# Nanobody design against a bacterial ArsR-type helix-turn-helix protein

Target, an HTH arsR-type domain-containing protein (possibly a single domain of it): MKAAARKIGSVAGDLMPLDQLREAAERLKCTAHPHRLRIIEILFQGNFSVDEIASLCGLSQPATSGHLRLMEAKGLLKSQRAGRAVYYSVAAPQLKGIIDCVHALVSEI

Starting nanobody (VHH): QVQLVESGGGLVQAGGSLRLSCAASRRTSSINAMAWFRQAPGKEREFVAKIIWAIDFTTYGDSVKGRFTISRDNAEYLVYLQMDSLKPEDTAVYYCAAQLRWTGDDPGPIEFYWGQGTQVTVSS

Structure prediction before any mutation:
Amino acid sequence: MKAAARKIGSVAGDLMPLDQLREAAERLKCTAHPHRLRIIEILFQGNFSVDEIASLCGLSQPATSGHLRLMEAKGLLKSQRAGRAVYYSVAAPQLKGIIDCVHALVSEI
Amino acid sequence: QVQLVESGGGLVQAGGSLRLSCAASRRTSSINAMAWFRQAPGKEREFVAKIIWAIDFTTYGDSVKGRFTISRDNAEYLVYLQMDSLKPEDTAVYYCAAQLRWTGDDPGPIEFYWGQGTQVTVSS
Repeated sequence: MKAAARKIGSVAGDLMPLDQLREAAERLKCTAHPHRLRIIEILFQGNFSVDEIASLCGLSQPATSGHLRLMEAKGLLKSQRAGRAVYYSVAAPQLKGIIDCVHALVSEI
Repeated sequence: QVQLVESGGGLVQAGGSLRLSCAASRRTSSINAMAWFRQAPGKEREFVAKIIWAIDFTTYGDSVKGRFTISRDNAEYLVYLQMDSLKPEDTAVYYCAAQLRWTGDDPGPIEFYWGQGTQVTVSS
């Protein structure tokens, strides 16, 4: 009786609209790459220039810049110029939760 | 916002070694990087070495690669510069420098704060 009188929508009221899920999926796809996950891990440790990120990841500067620009375009990172260098930082703090989930998944293997 | 105190400078013969230390007084901001620079009389300030604090990642100027080593004591907020195979060309005032961490919500200038310097003299 009274459970049926509660709208199913109130139990499912936390469901996101599908168009928001589509945008979230695009941002999540951006994180689904080993180098981009490593870049996110690095950027939670401090502020790094493109050259420093490239060295830490063992990547060329063009490949590193390509990853960084893609993640910035998706709103995950942001950049700031300082002198002749461009520095990146995390713009979406929710990425910490993604990194934690990734670490938890692989530690069960 | 950070105070830096260098020590360990002095006179040493060519081929010798010297270890510089720098203590950073933490205030309200986390340190992103610590670095050493040097300036010989009549020359521009030259980058020597940098360490990214959180991950112990180091970079070196070309003139000191293989001879100098930067390291840190994370717990004591100390940074060191081990200088081996010293040459007269290494004679300079050595400055400790700190770059504070930028959080993105308050992106101040990404510049170094400077210590007062310590003299290193390498005799022939």

The site took in helical residues of the target (L43 to Q45, E52, S55 and L56), the loop from G46 to F48, and a strand surface that included K78, Q80, Y87 and S89. At the start, the nanobody's CDR2 lay against the helical side and F48, and its K50 formed a salt bridge with target E52. CDR1 touched the loop, while CDR3 reached across both the loop and the strands. Residues are numbered sequentially along each chain, without an antibody numbering scheme.

All structures and outcomes here were computed, and none has been verified by experiment. Each trial was built on the best design up to that point, called the template, and compared with it.

## CDR2 and the loop contacts

Trial 1 made the CDR2 replacement A54H, which was predicted to diminish binding. The alanine had rested against target Q45. With histidine, the model could not place the nanobody reliably, so there were no new contacts to interpret. An imidazole ring may have been too bulky for a spot that a methyl group had occupied.

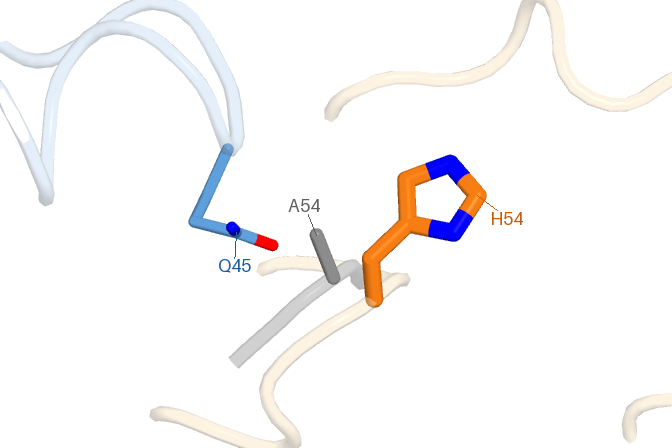
A54H beside target Q45, with the old side chain in gray, the new one in orange and target residues in blue. Dashes in these pictures mark polar contacts in a single prediction; the text follows the consensus of the predictions, so the two can differ.

In trial 2, F57I in CDR2 gave a poorer predicted binder. The phenylalanine had lain against target E52, S55 and L56, and no dependable arrangement emerged without it. Isoleucine is also hydrophobic, but it is shorter and branches close to the backbone, so it probably could not cover the helix as a flat ring did.

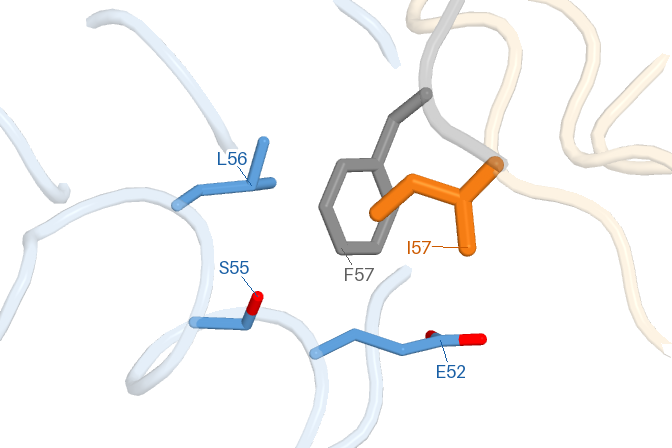
F57I with target residues E52, S55 and L56.

Trial 3 combined N32T in CDR1 with G104D in CDR3, and the predicted effect was negative. Binder N32 had packed against target N47 and hydrogen-bonded to its backbone, while G104 had made a backbone hydrogen bond to target K78. The variant's position on the target was uncertain. Threonine may have lacked the reach of the asparagine amide, or aspartate may have disturbed the CDR3 loop, but neither replacement was tested alone. The starting design remained the template.

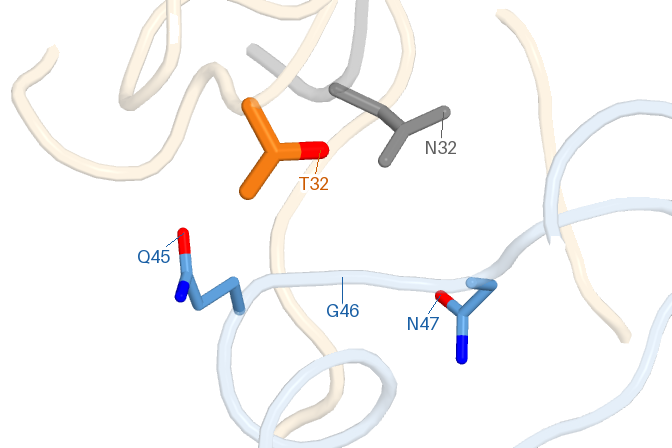
N32T with target residues Q45, G46 and N47.

## CDR3 along the strands

Trial 4 introduced G108Y in CDR3 and was predicted to boost binding. Like the glycine before it, the tyrosine only grazed target Q80, and the differences appeared elsewhere. Binder Q99 gained packing and a hydrogen bond with target Y87, and binder D105 formed a salt bridge with target K78, although W102 lost its packing against target N47. Replacing a flexible glycine may have favored a loop shape that presented other residues better. G108Y was carried into the template.

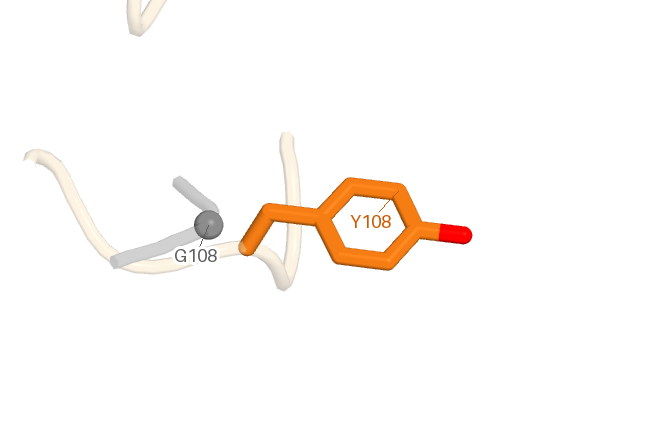
G108Y, with no target residue near enough to be drawn.

With E111K in trial 5, also in CDR3, predicted affinity was lower. Neither the glutamate nor the lysine kept a steady contact with the target, but the neighboring I110 lost its packing against target N47. The charge reversal may have shifted the loop, though the contacts offered only a partial explanation. The template kept E111.

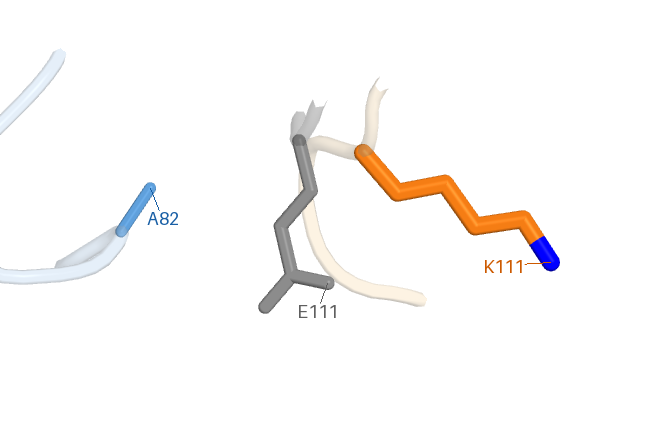
E111K with target residue A82.

Trial 6 tested P109K in CDR3, and the result was expected to be a much weaker binder. The proline had made only glancing contact with target Q80, and the lysine variant yielded no trustworthy complex. So small a contact seemed unlikely to account for the loss. Proline restricts the backbone, and here it may have held the adjacent I110 in position against the target. It stayed in the template.

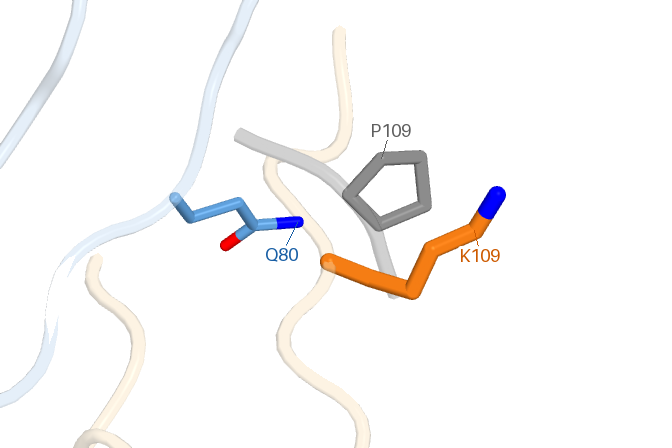
P109K with target residue Q80.

## The helix face and the CDR3 flanks

Trial 7 returned to CDR2 with F57L, which had a negative predicted effect. In this template F57 packed against target E52 and L56, whereas the leucine variant could not be positioned with confidence. Leucine branches farther from the backbone than isoleucine, so branching alone was unlikely to explain trial 2. Both results suggested that the helix suited the size or flatness of an aromatic ring.

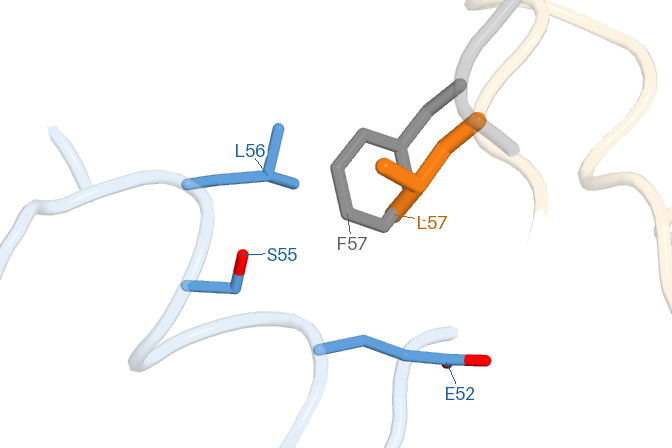
F57L with target residues E52, S55 and L56.

In trial 8, the CDR3 replacement L100G was predicted to diminish binding. The leucine had only brushed target N47, and with glycine the binding arrangement was unresolved. Direct contacts explained little here. Glycine may have loosened the backbone just ahead of R101 and W102, both of which engaged the target.

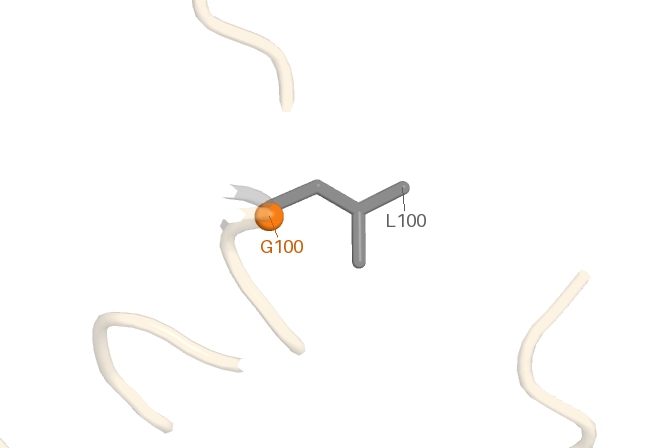
L100G, shown without target residues because none lay close enough.

Trial 9 placed F57S in CDR2, and predicted affinity was far lower. The ring that had covered target E52 and L56 gave way to a small polar group, and the model again found no reliable placement. The loss was larger than with either aliphatic residue, consistent with a need for both bulk and nonpolar surface.

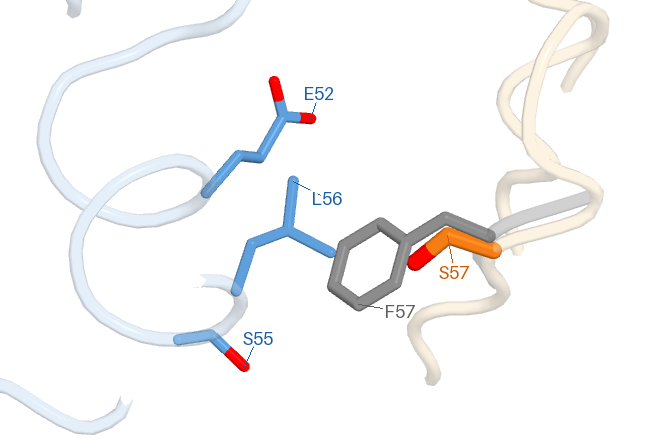
F57S with target residues E52, S55 and L56.

I110Y, in CDR3, made trial 10 a far poorer predicted binder. The isoleucine had packed against target N47, Q80 and Y87, and its backbone had hydrogen-bonded to Q80. The tyrosine variant had no well-defined position on the target. A long, rigid ring probably did not fit where a compact side chain had sat between the loop and the strands. G108Y was still the only replacement retained.

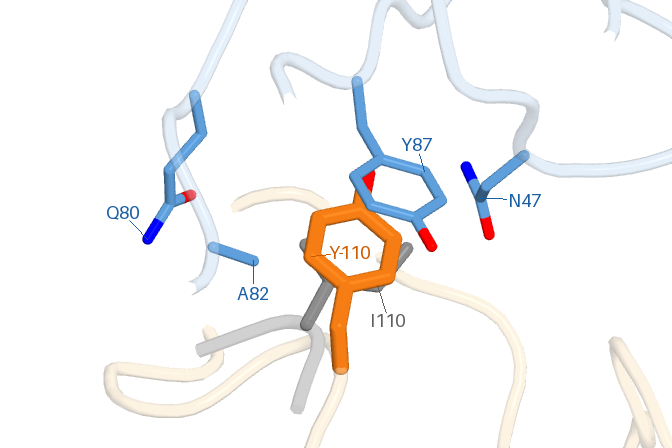
I110Y with target residues N47, Q80, A82 and Y87.

## Around F48, G46 and the strand edge

Trial 11 made I52H in CDR2, and the variant was expected to be a stronger binder. The isoleucine had packed only against target F48. Histidine kept that contact and added both packing and a hydrogen bond with target E52, while binder F57 regained its contact with target S55. A ring with polar nitrogens was a plausible match for a spot between an aromatic side chain and a carboxylate. I52H joined G108Y in the template.

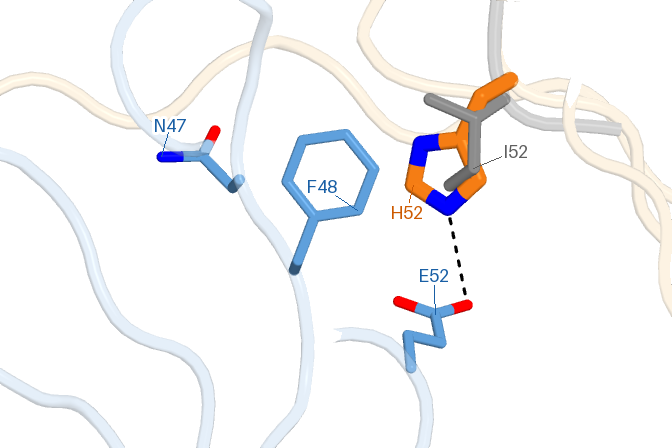
I52H with target residues N47, F48 and E52.

In trial 12, R101L in CDR3 left predicted affinity essentially unchanged. The arginine had packed against target G46 and hydrogen-bonded to the backbone of target F44. Leucine kept the packing but lost the hydrogen bond, which suggested that this bond contributed little overall. The template kept R101.

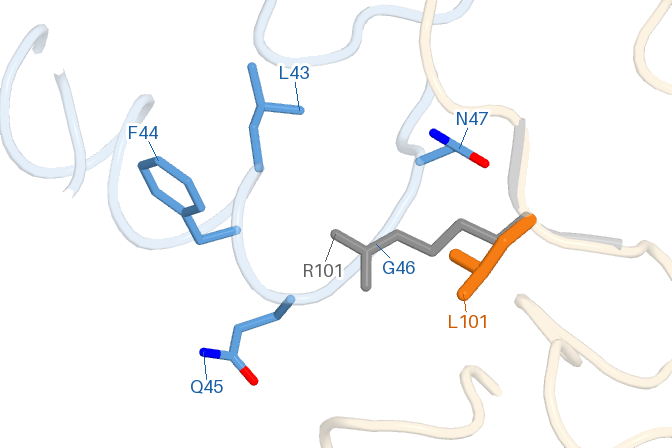
R101L with target residues L43 to N47.

Trial 13 paired H52F in CDR2 with L100P in CDR3, and the predicted effect was neutral. Phenylalanine still packed against target F48 and E52 but could not make the histidine's hydrogen bond. Proline gave up the leucine's faint contact with target N47. Binder W102 shifted its packing from target K78 and S79 to A82 and Y87, binder D106 gained a backbone hydrogen bond to target Q80, and binder K50 lost a hydrogen bond to target Y87.

Gains and losses may have cancelled, and the two replacements could not be judged separately. Still, the result hinted that ring packing at binder position 52 might matter as much as the hydrogen bond. It also fitted the idea that position 100 tolerated a restrained backbone better than a flexible one. Neither replacement was kept.

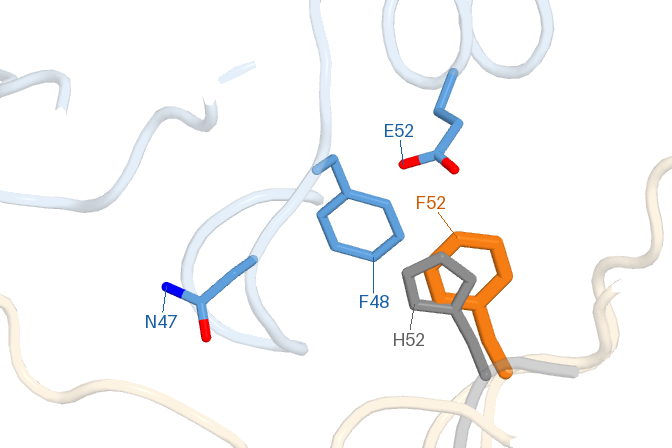
H52F with target residues N47, F48 and E52.

Y108S, the CDR3 replacement in trial 14, gave about as good a predicted binder as the template. By this stage Y108 made a backbone hydrogen bond to target Q80, and serine preserved it. The aromatic ring therefore appeared dispensable, supporting the inference that the benefit in trial 4 came from moving away from glycine. Y108 was retained.

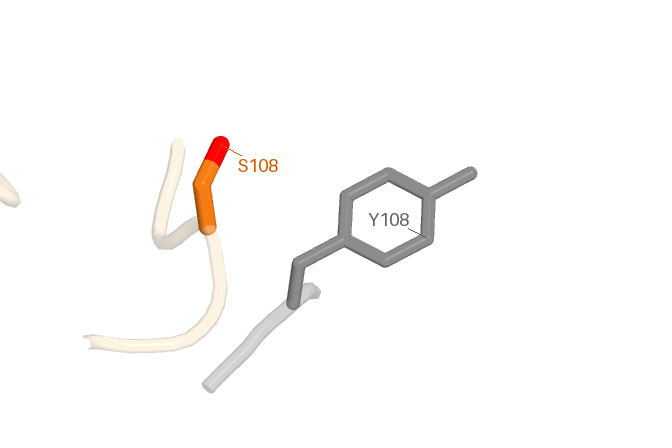
Y108S, with no target residue within drawing range.

Trial 15 tried R101I in CDR3, with no appreciable change in predicted binding. Isoleucine lost both the hydrogen bond to the backbone of target F44 and the packing against G46, leaving only a light touch on N47. Together with trial 12, this suggested that neither arginine contact was essential. The template was unchanged.

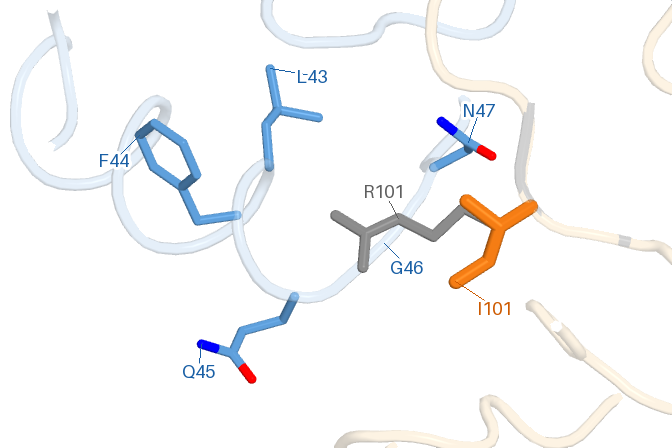
R101I with target residues L43 to N47.

Trial 16 combined A54N in CDR2 with G104A in CDR3, and the predicted effect was positive. Where the alanine had packed against target Q45, the asparagine only skimmed it. A104 lost the glycine's backbone hydrogen bond to target K78 and lightly touched target A91. These sparser contacts did not explain the gain. Alanine may have stiffened CDR3, or asparagine may have suited the CDR2 turn, but neither could be credited alone. Both were carried forward.

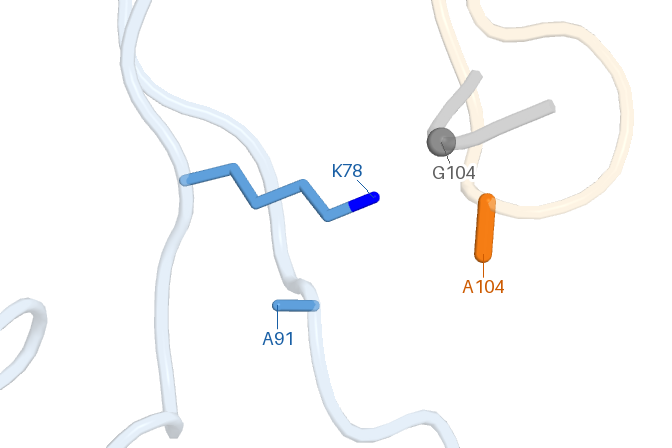
G104A with target residues K78 and A91.

## The resulting complex

The best design overall carried I52H, A54N, G104A and G108Y. It was a far better predicted binder than the starting nanobody, although its modelled interface was only moderately confident.

Final nanobody: QVQLVESGGGLVQAGGSLRLSCAASRRTSSINAMAWFRQAPGKEREFVAKIHWNIDFTTYGDSVKGRFTISRDNAEYLVYLQMDSLKPEDTAVYYCAAQLRWTADDPYPIEFYWGQGTQVTVSS

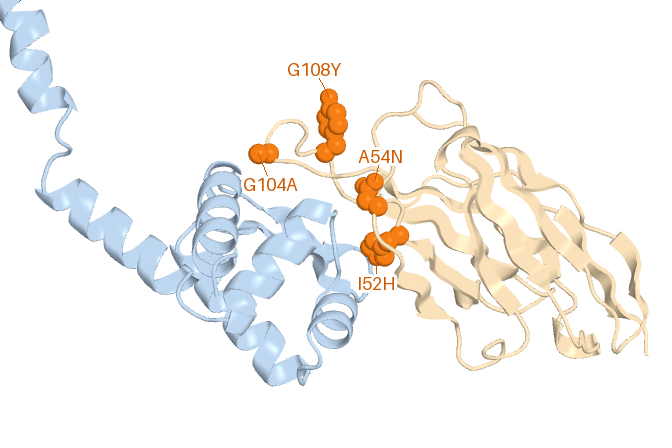
The whole final complex, with the target in pale blue, the binder in pale orange and the side chains that differ from the start as orange spheres.

## What the target wants from a binder

On the helical side, the predictions favored an aromatic ring at binder position 57, covering target E52, S55 and L56. They also favored a ring at position 52 against target F48 and E52, with histidine adding a hydrogen bond. Beside these, binder I55 supplied nonpolar packing and K50 paired with the target's E52 carboxylate, though neither was varied.

Across the loop and strands, the modelled interface rested on the broad ring of W102, the compact hydrophobic I110, and polar contacts from binder N32 to target N47 and from Q99 to target Y87. Of these, only I110 was tested alone. The predictions also favored a CDR3 that kept P109 and had a residue other than glycine at 108, where tyrosine and serine served about equally. Position 101 accepted arginine, leucine or isoleucine. N54 and A104 were supported only as a pair.

The predictions argued against aliphatic or small polar residues at 57, histidine at 54, glycine at 100, tyrosine at 110, lysine at 109 or 111, and N32T combined with G104D. Several of these positions hardly touched the target, so the predictions appeared to favor preserving the shape of CDR3 as well as its direct contacts.